# A nanobody against the helices and loops of an SMI1/KNR4 protein

The target, an SMI1/KNR4 family protein from Gammaproteobacteria, presents a chemically mixed site. Helices expose methionine and tyrosines, acidic side chains lie near an arginine, and glycine-rich loops offer mostly backbone. A binder has to cover the nonpolar surface while satisfying the polar groups around it.

Target sequence: MNILQNLNSKLKIETSESAASSDAINILKQFSKIELPFDYCEIVSEMTEIEILVDNDRYFRIWSPDGCIEMNEAYQIQHYIPCSLAIGDDEGGSALIIMIGNKGFGLYKVDFGDLGFDDAEFISSSLRSLLVDGVGLEKI

Starting nanobody: QVQLQESGGGLVQAGGSLRLSCAASGSITNINVMGWYRQAPGKQREFVAISLPKSTRYAGSVKGRFTISRDNAKNTVYLQMNSLEPEDTAVYYCNVVYGLENYWGQGTQVTVSA

Predicted structure:
């Protein structure tokens, strides 16, 4: 069973866009300084630009492959945090970034206004851990 | 070194419209991101809309009602807000990303009465 079919009960998908093509995913792989997590590729193969409501209170968004390229370039994410890839945001001014931080490899939250390795807050070890197991949802 | 000036806020009845403006000034040439966030009393700041070099993005709650646009010659971003609801009441902040820095305006109040 895939991630989107087994979402944690605290999560509700509010909006989304069409699945990414394999070409779009491959272009993002060529852009990325890190290997794309399988979990991210699985998710965007089903739908993209996914706006997810947490606890009927807060939102976050998982970007399409094209969205990732555009957002990472516009905010110059790799300049501030080498060997990283932002794949979404909390719809409150923070990016959700796949990187190696103070808790190891995982998903981190960093304010767009204060991009930096030292300011990264560890959220979860993977998108599956976050979205299925609910580990780290309180930090969104 | 970048100064932001918001304008266009005010009081409006539900269903009405407002147009916000934010002009960026200073020693600037190319601005990567211009956008809008808002903060209602007792809530965290939330994303509304951004203008990127090739696209725009909107929060789900405003998509279809709000339109962001910009005039690069004037370094000005606009937010056209239609079909306003009381839940849109907030201080609206302009945000600009330039020269590896994030700039915020002082905010303009939007109040939507029932």
């Amino acid at each position: 069973m895939n991630i989107l079919q087994n979402l944690n009960s605290k999560l509700k998908i509010e909006t989304s866009e069409s699945a990414a093509s394999s070409d779009a995913i491959n272009i993002l792989k060529q852009f990325s300084k890190i290997e794309l997590p399988f979990d991210y590729c699985e998710i965007v193969s089903e739908m993209t630009e996914i706006e997810i409501l947490v606890d009927n209170d807060r939102y976050f968004r998982i970007w399409s492959p094209d969205g990732c390229i555009e957002m990472n370039e516009a905010y110059q994410i790799q300049h501030y945090i080498p060997c990283s890839l932002a794949i979404g945001d909390d719809e409150g001014g923070s990016a959700l970034i796949i990187m190696i931080g103070n808790k190891g490899f995982g998903l981190y939250k960093v304010d767009f206004g204060d991009l930096g390795f030292d300011d990264a807050e560890f959220i979860s070890s993977s998108l599956r851990s976050l979205l299925v197991d609910g580990v780290g949802l309180e930090k969104i | 070194q970048v100064q932001l000036q918001e304008s266009g806020g005010g009081l409006v009845q539900a269903g009405g419209s407002l147009r916000l403006s934010c002009a960026a000034s200073g020693s600037i040439t190319n601005i990567n991101v211009m956008g809008w966030y808002r903060q209602a009393p007792g809530k965290q700041r939330e994303f509304v809309a951004i203008s990127l070099p090739k696209s725009t993005r909107y929060a789900g709650s405003v998509k279809g009602r709000f339109t962001i646009s910009r005039d690069n010659a004037k370094n000005t971003v606009y937010l056209q807000m239609n079909s306003l609801e009381p839940e849109d009441t907030a201080v609206y902040y302009c945000n600009v990303v330039y020269g590896l820095e994030n700039y915020w305006g002082q905010g303009t109040q939007v109040t939507v009465s029932a």

Numbering is sequential along each chain and follows no antibody scheme. All structures and binding effects here are model predictions, and experiments might show otherwise. Each step mutates the running best, initially the starting nanobody.

## The CDR2 and CDR3 contacts

Step 1. R57K may render the binder less potent at binding the target than the running best. In CDR2, Arg57 forms a salt bridge with target Glu49 and rests against Met71, despite the like charge of target Arg61 nearby. Lysine leaves no reliable pose. Since the charge is kept, arginine's reach and flat guanidinium group may be what matter.

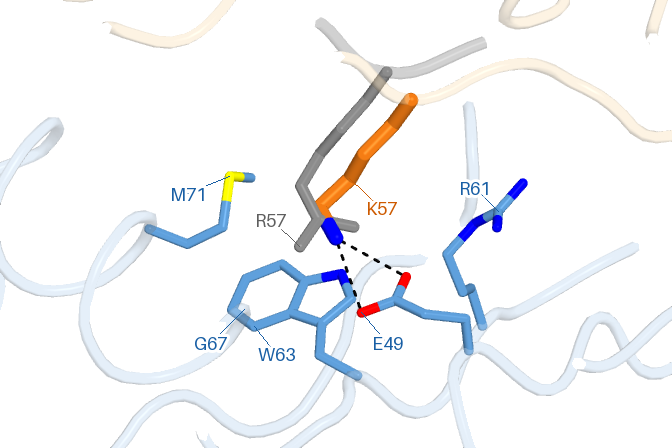
R57K with target Glu49, Arg61 and Met71; in the close-ups the old side chain is gray, the new one orange and target residues blue. Only one of the repeated predictions is pictured each time, with dashes for its possible hydrogen bonds; only those that persist from model to model count as bonds in the text.

Step 2. Predicted binding after L52Y + L100M: reduced. Leu52 in CDR2 lies against target Glu70 and Met71, and Leu100 in CDR3 against target Tyr80. The variant cannot be placed with confidence, and this step alone cannot divide the blame.

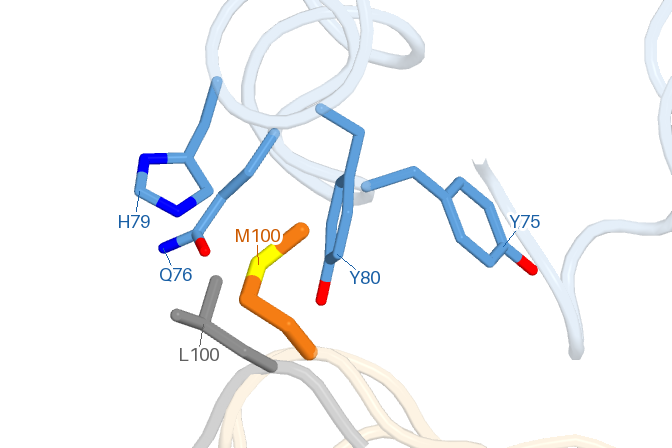
L100M laid onto the earlier pose, with target Tyr75, Gln76, His79 and Tyr80.

Step 3. After L52Y alone, the binder is predicted to hold the target more loosely than the running best does. The pose is again uncertain, so this mutation could account for step 2. A phenol ring may be too bulky for leucine's place against the helix.

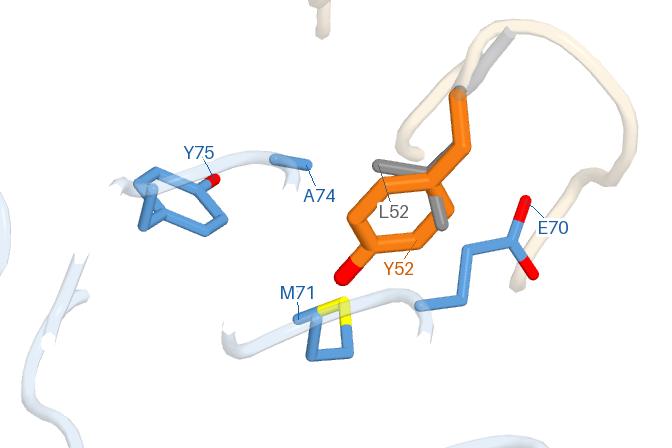
L52Y laid onto the earlier pose, with target Glu70, Met71, Ala74 and Tyr75.

Step 4. The short version for S55I: much worse predicted binding. Ser55 in CDR2 hydrogen-bonds to target Glu70 through both backbone and side chain. Isoleucine removes the hydroxyl and would put a branched hydrocarbon beside a carboxylate, a plausible reason why no dependable pose emerges.

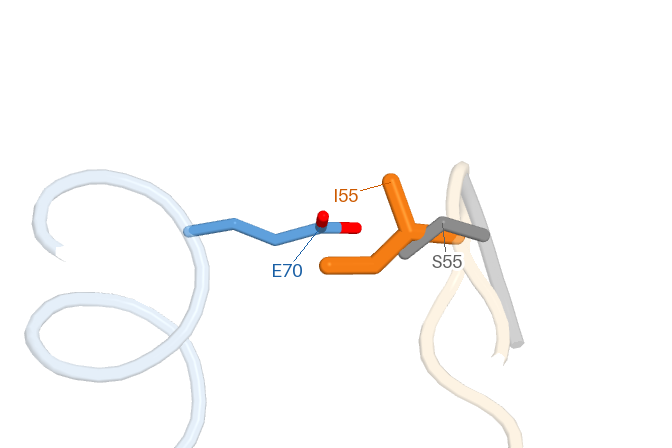
S55I with target Glu70.

Step 5. L52Y + N102S may render the binder far less potent, by prediction. Asn102 in CDR3 contacts target Gly113, and the variant's placement is unresolved. The drop exceeds that of L52Y alone, hinting that the shorter serine adds a cost, at least in this pairing.

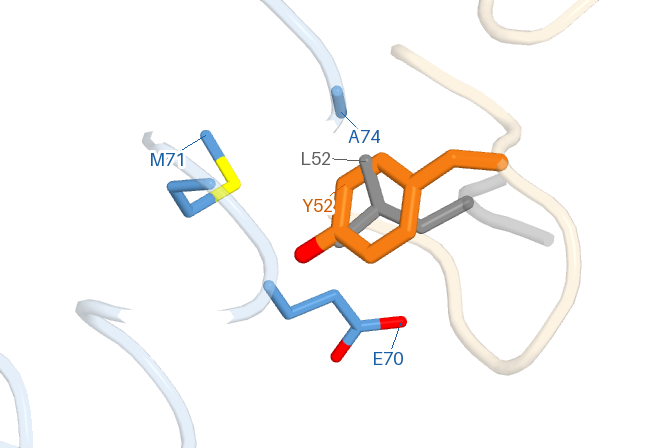
L52Y with target Glu70, Met71 and Ala74.

Step 6. Computed binding after L100F: reduced, tentatively. Phenylalanine could in principle stack on target Tyr80, which the binder's Leu100 touches, but no convincing complex results. The rigid ring may fit less readily than leucine. The starting design remains the running best.

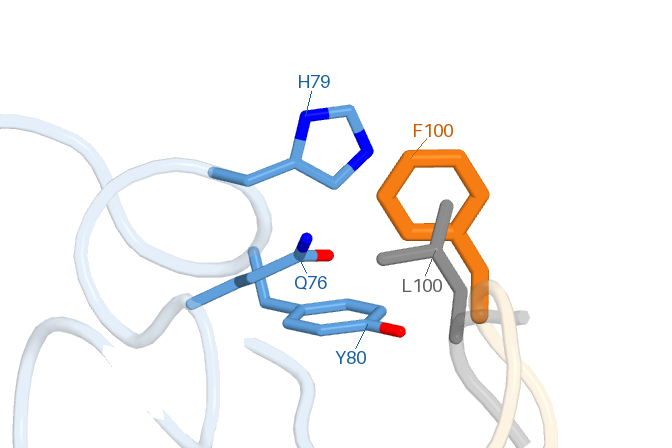
L100F with target Gln76, His79 and Tyr80.

## The tyrosine patch and the Glu70 helix

Step 7. After V97Y, the binder is expected to hold the target more tightly than the running best does. Val97 in CDR3 touches only target Tyr75. Tyrosine spreads over Ala74, Tyr75 and Tyr80, and hydrogen-bonds to Tyr80 and the Tyr75 backbone, apparently filling unused space with matching chemistry. Elsewhere, binder Arg57 gains contact with target Trp63, while binder Lys63 loses its salt bridge to Glu17. V97Y is carried forward.

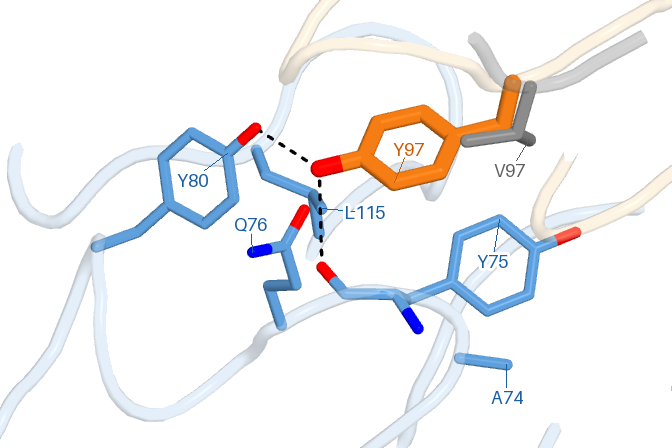
V97Y with target Ala74, Tyr75, Gln76, Tyr80 and Leu115.

Step 8. The short version for L52Y + Y97N: much worse predicted binding. No pose is trustworthy. Asparagine gives up the ring covering the target's tyrosines, but L52Y is unfavorable by itself, so asparagine's share is unknown.

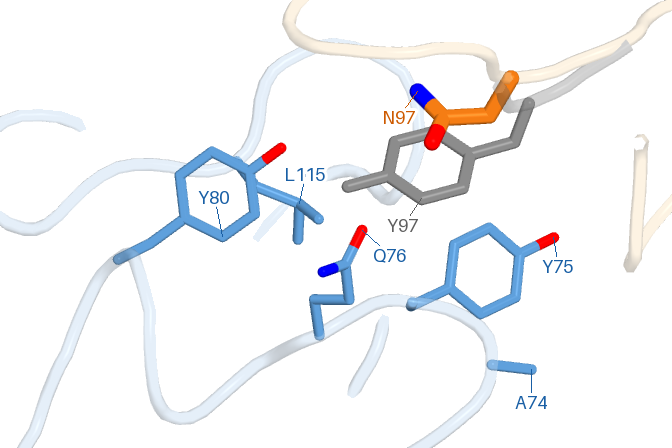
Y97N laid onto the earlier pose, with target Ala74, Tyr75, Tyr80 and Leu115.

Step 9. K54N may render the binder less potent than the running best, by prediction. This CDR2 position keeps its backbone hydrogen bond to target Glu70 but stops packing against it. Lysine's long chain, and perhaps its positive charge, seem better suited to the glutamate.

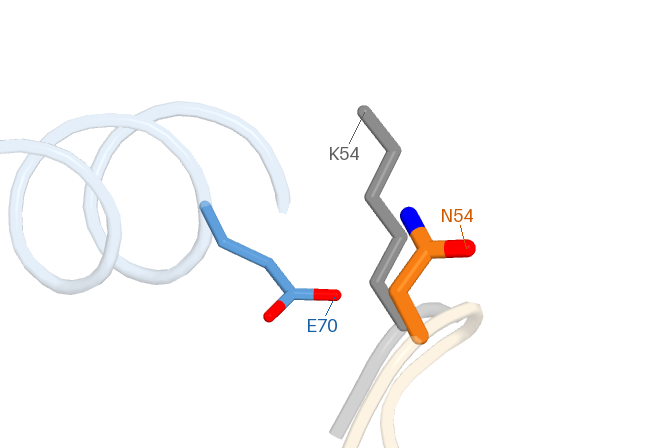
K54N with target Glu70.

Step 10. Modelled binding after L52V: reduced. Valine still touches target Glu70 and picks up Ala74, but loses Met71. With the tyrosine result, this suggests that binder position 52 needs enough length to reach the methionine without the bulk of a ring.

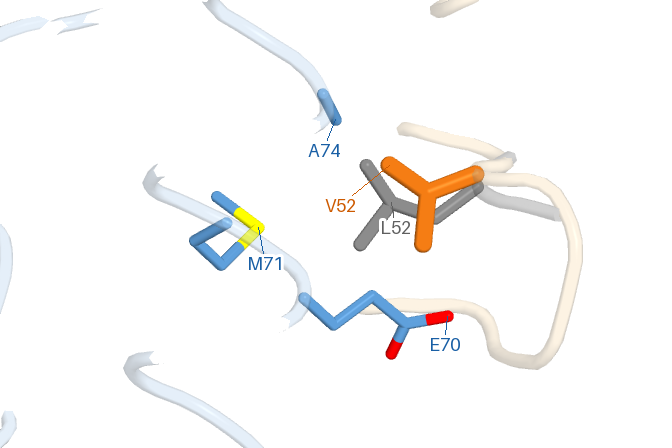
L52V with target Glu70, Met71 and Ala74.

Step 11. After S55D + Y97I, the binder is predicted to hold the target far more loosely than the running best does. Its position becomes uncertain. Aspartate would set a negative charge beside target Glu70, and isoleucine cannot make the side-chain hydrogen bonds of binder Tyr97. Either or both could be responsible.

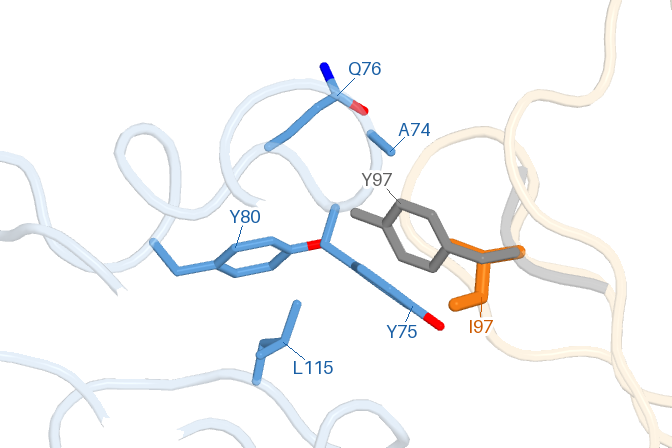
Y97I laid onto the earlier pose, with target Ala74, Tyr75, Tyr80 and Leu115.

Step 12. The short version for Y97H: likely no change in predicted binding. Histidine still lies against target Tyr75 and Tyr80, loses Ala74, and trades tyrosine's hydrogen bonds for one to Gln76. A smaller polar ring can apparently do similar work. The running best keeps Tyr97.

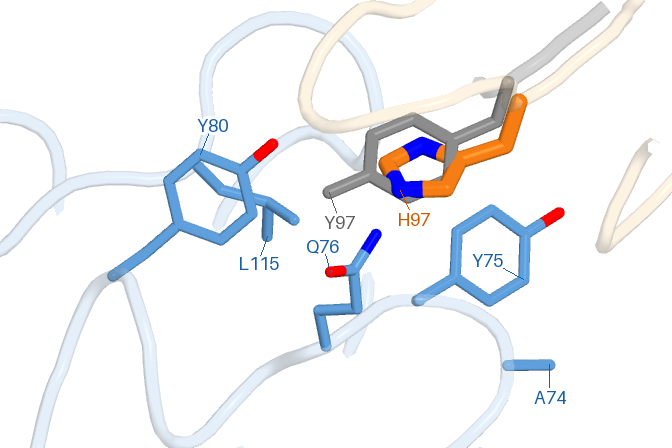
Y97H with target Ala74, Tyr75, Gln76 and Tyr80.

## CDR2, CDR3 and the target's loops

Step 13. P53K may render the binder more potent than the running best, by prediction. Both proline and lysine only graze target Glu70, and the sole new contact is between framework Phe47 and target Gly93. The contacts do not clearly explain the gain; a freer CDR2 backbone or extra positive charge near the glutamate might. P53K is carried forward.

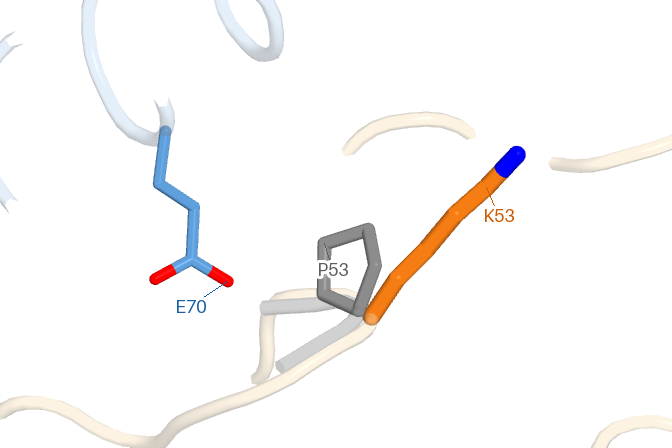
P53K with target Glu70.

Step 14. Predicted binding after N102H: reduced, tentatively. Binder Asn102 now hydrogen-bonds to the backbone of target Phe112 and Gly113. Histidine keeps the Phe112 bond and adds packing on Tyr75 and Phe112, but loses the Gly113 bond, while binder Phe47 leaves Gly93. In this setting, the added packing seems not to repay the losses.

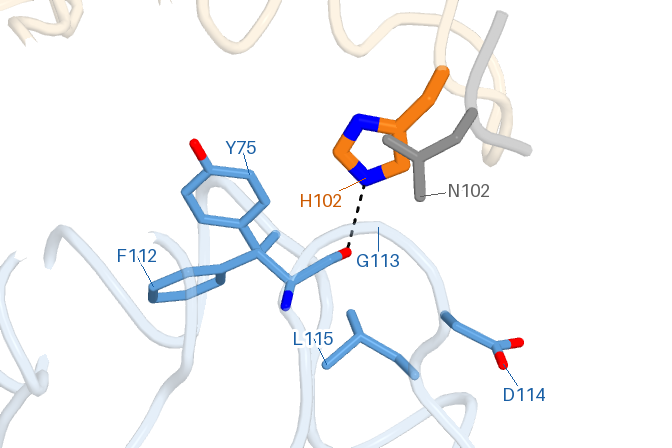
N102H with target Tyr75, Phe112 and Gly113.

Step 15. After L52F, the binder is expected to hold the target far more loosely than the running best does. It docks differently, with Phe52 on target Ile34 and Glu35 instead of Glu70 and Met71. Phenylalanine lacks tyrosine's hydroxyl, so the ring itself is probably what the original site tolerates poorly.

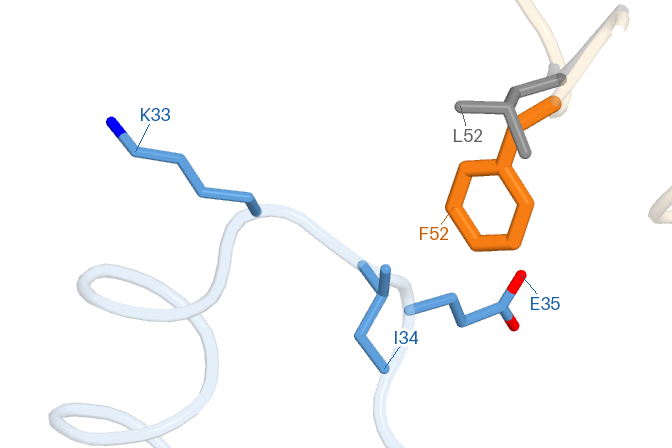
L52F with the old binder laid onto the new pose, beside target Lys33, Ile34 and Glu35.

Step 16. The short version for Y97V: likely worse binding, as computed. Binder Tyr97 by now also reaches target Leu115. Returning to valine removes its hydrogen bonds and shrinks its footprint to Tyr75, supporting the reading of step 7.

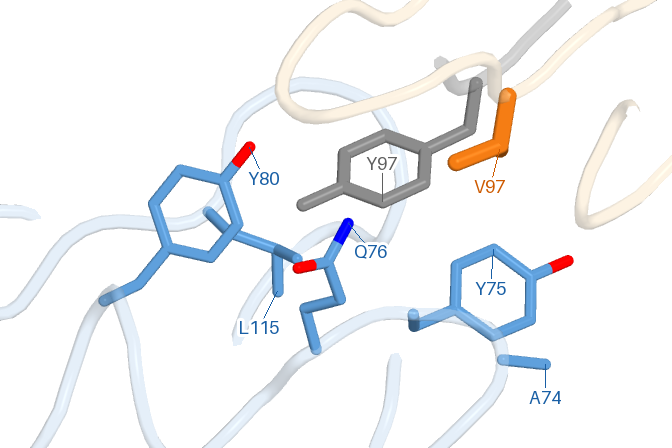
Y97V with target Ala74, Tyr75, Tyr80 and Leu115.

Step 17. Y58K + N102H may render the binder more potent than the running best, by prediction. In CDR2, Tyr58 only brushes target Arg61, and Lys58 only brushes Glu91. His102 contacts target Gly113 and bonds to the Phe112 backbone. Binder Ile50 gains target Tyr75, Lys54 packs against Glu70, and Gly60 makes a backbone-to-backbone hydrogen bond with Glu91, while Leu100 loses its backbone bond to Tyr80.

N102H alone is unfavorable on the same background, so Y58K makes the difference, perhaps by adding positive charge near Glu91. Whether it would help without histidine is untested. Both mutations are carried forward.

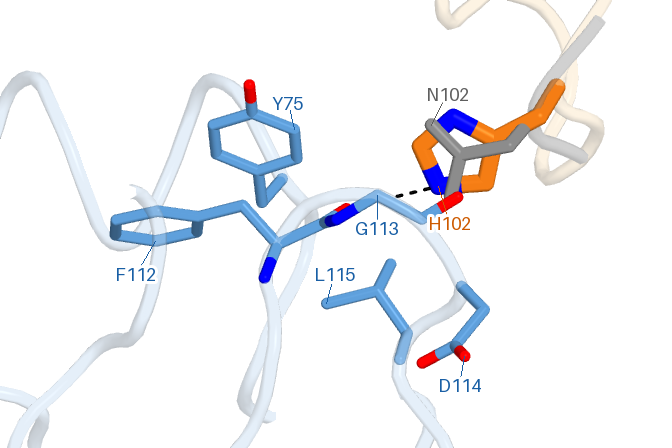
N102H with target Tyr75, Phe112 and Gly113.

Step 18. Predicted binding after L100I: greatly reduced. Binder Leu100 now rests on target Gln76 and His79. Isoleucine keeps His79 and gains a backbone hydrogen bond to Tyr80, but stops packing on Gln76, which instead bonds to binder Tyr97 and Gly99. Branching nearer the backbone may disturb CDR3, though the contacts do not explain so large a drop.

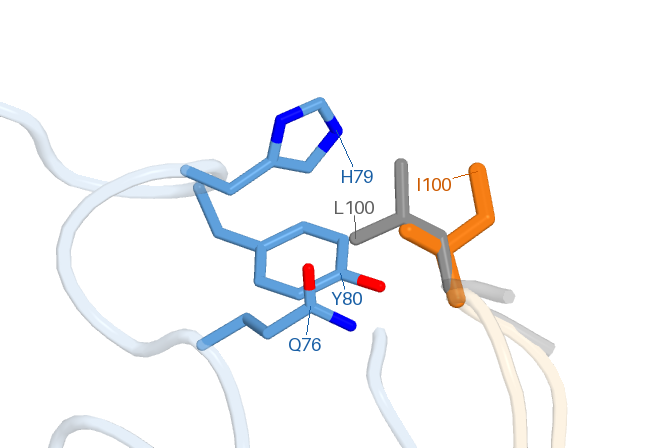
L100I with target Gln76, His79 and Tyr80.

## The whole interface

The best design comes from step 17 and carries P53K + Y58K + V97Y + N102H. It has a confidently modelled interface and is predicted to bind far better than the start.

Final nanobody: QVQLQESGGGLVQAGGSLRLSCAASGSITNINVMGWYRQAPGKQREFVAISLKKSTRKAGSVKGRFTISRDNAKNTVYLQMNSLEPEDTAVYYCNVYYGLEHYWGQGTQVTVSA

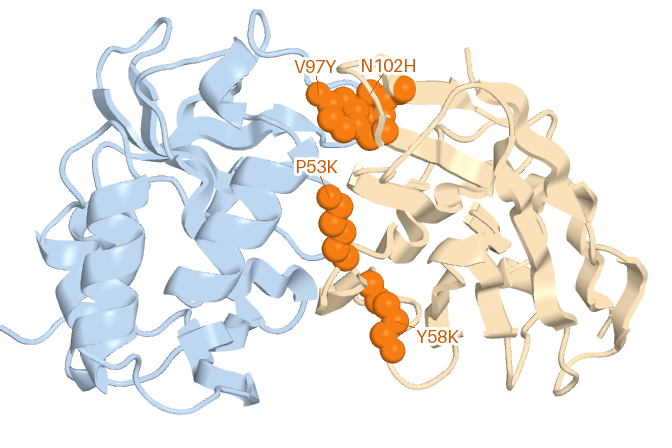
The final complex, with the target pale blue, the binder pale orange and side chains that differ from the start as orange spheres.

The predictions favor a polar aromatic residue, tyrosine or histidine, at binder position 97 against target Tyr75 and Tyr80, with leucine at 100 beside Gln76 and His79. Around target Glu70 and Met71, they favor leucine at 52, lysine at 53 and 54, and serine's small hydroxyl at 55. Arginine at 57 supplies the bridge to target Glu49. At 102, asparagine bonds to the target's loop backbone, and histidine is favored only together with lysine at 58. Framework contacts, including binder Arg45 with target Asp111 and Phe47 with Gly92 and Gly93, complete the interface but are untested.

The predictions argue against rings or valine at 52, asparagine at 54, isoleucine at 55, lysine at 57, valine at 97, and phenylalanine or isoleucine at 100. At this site, even chemically conservative swaps can be costly.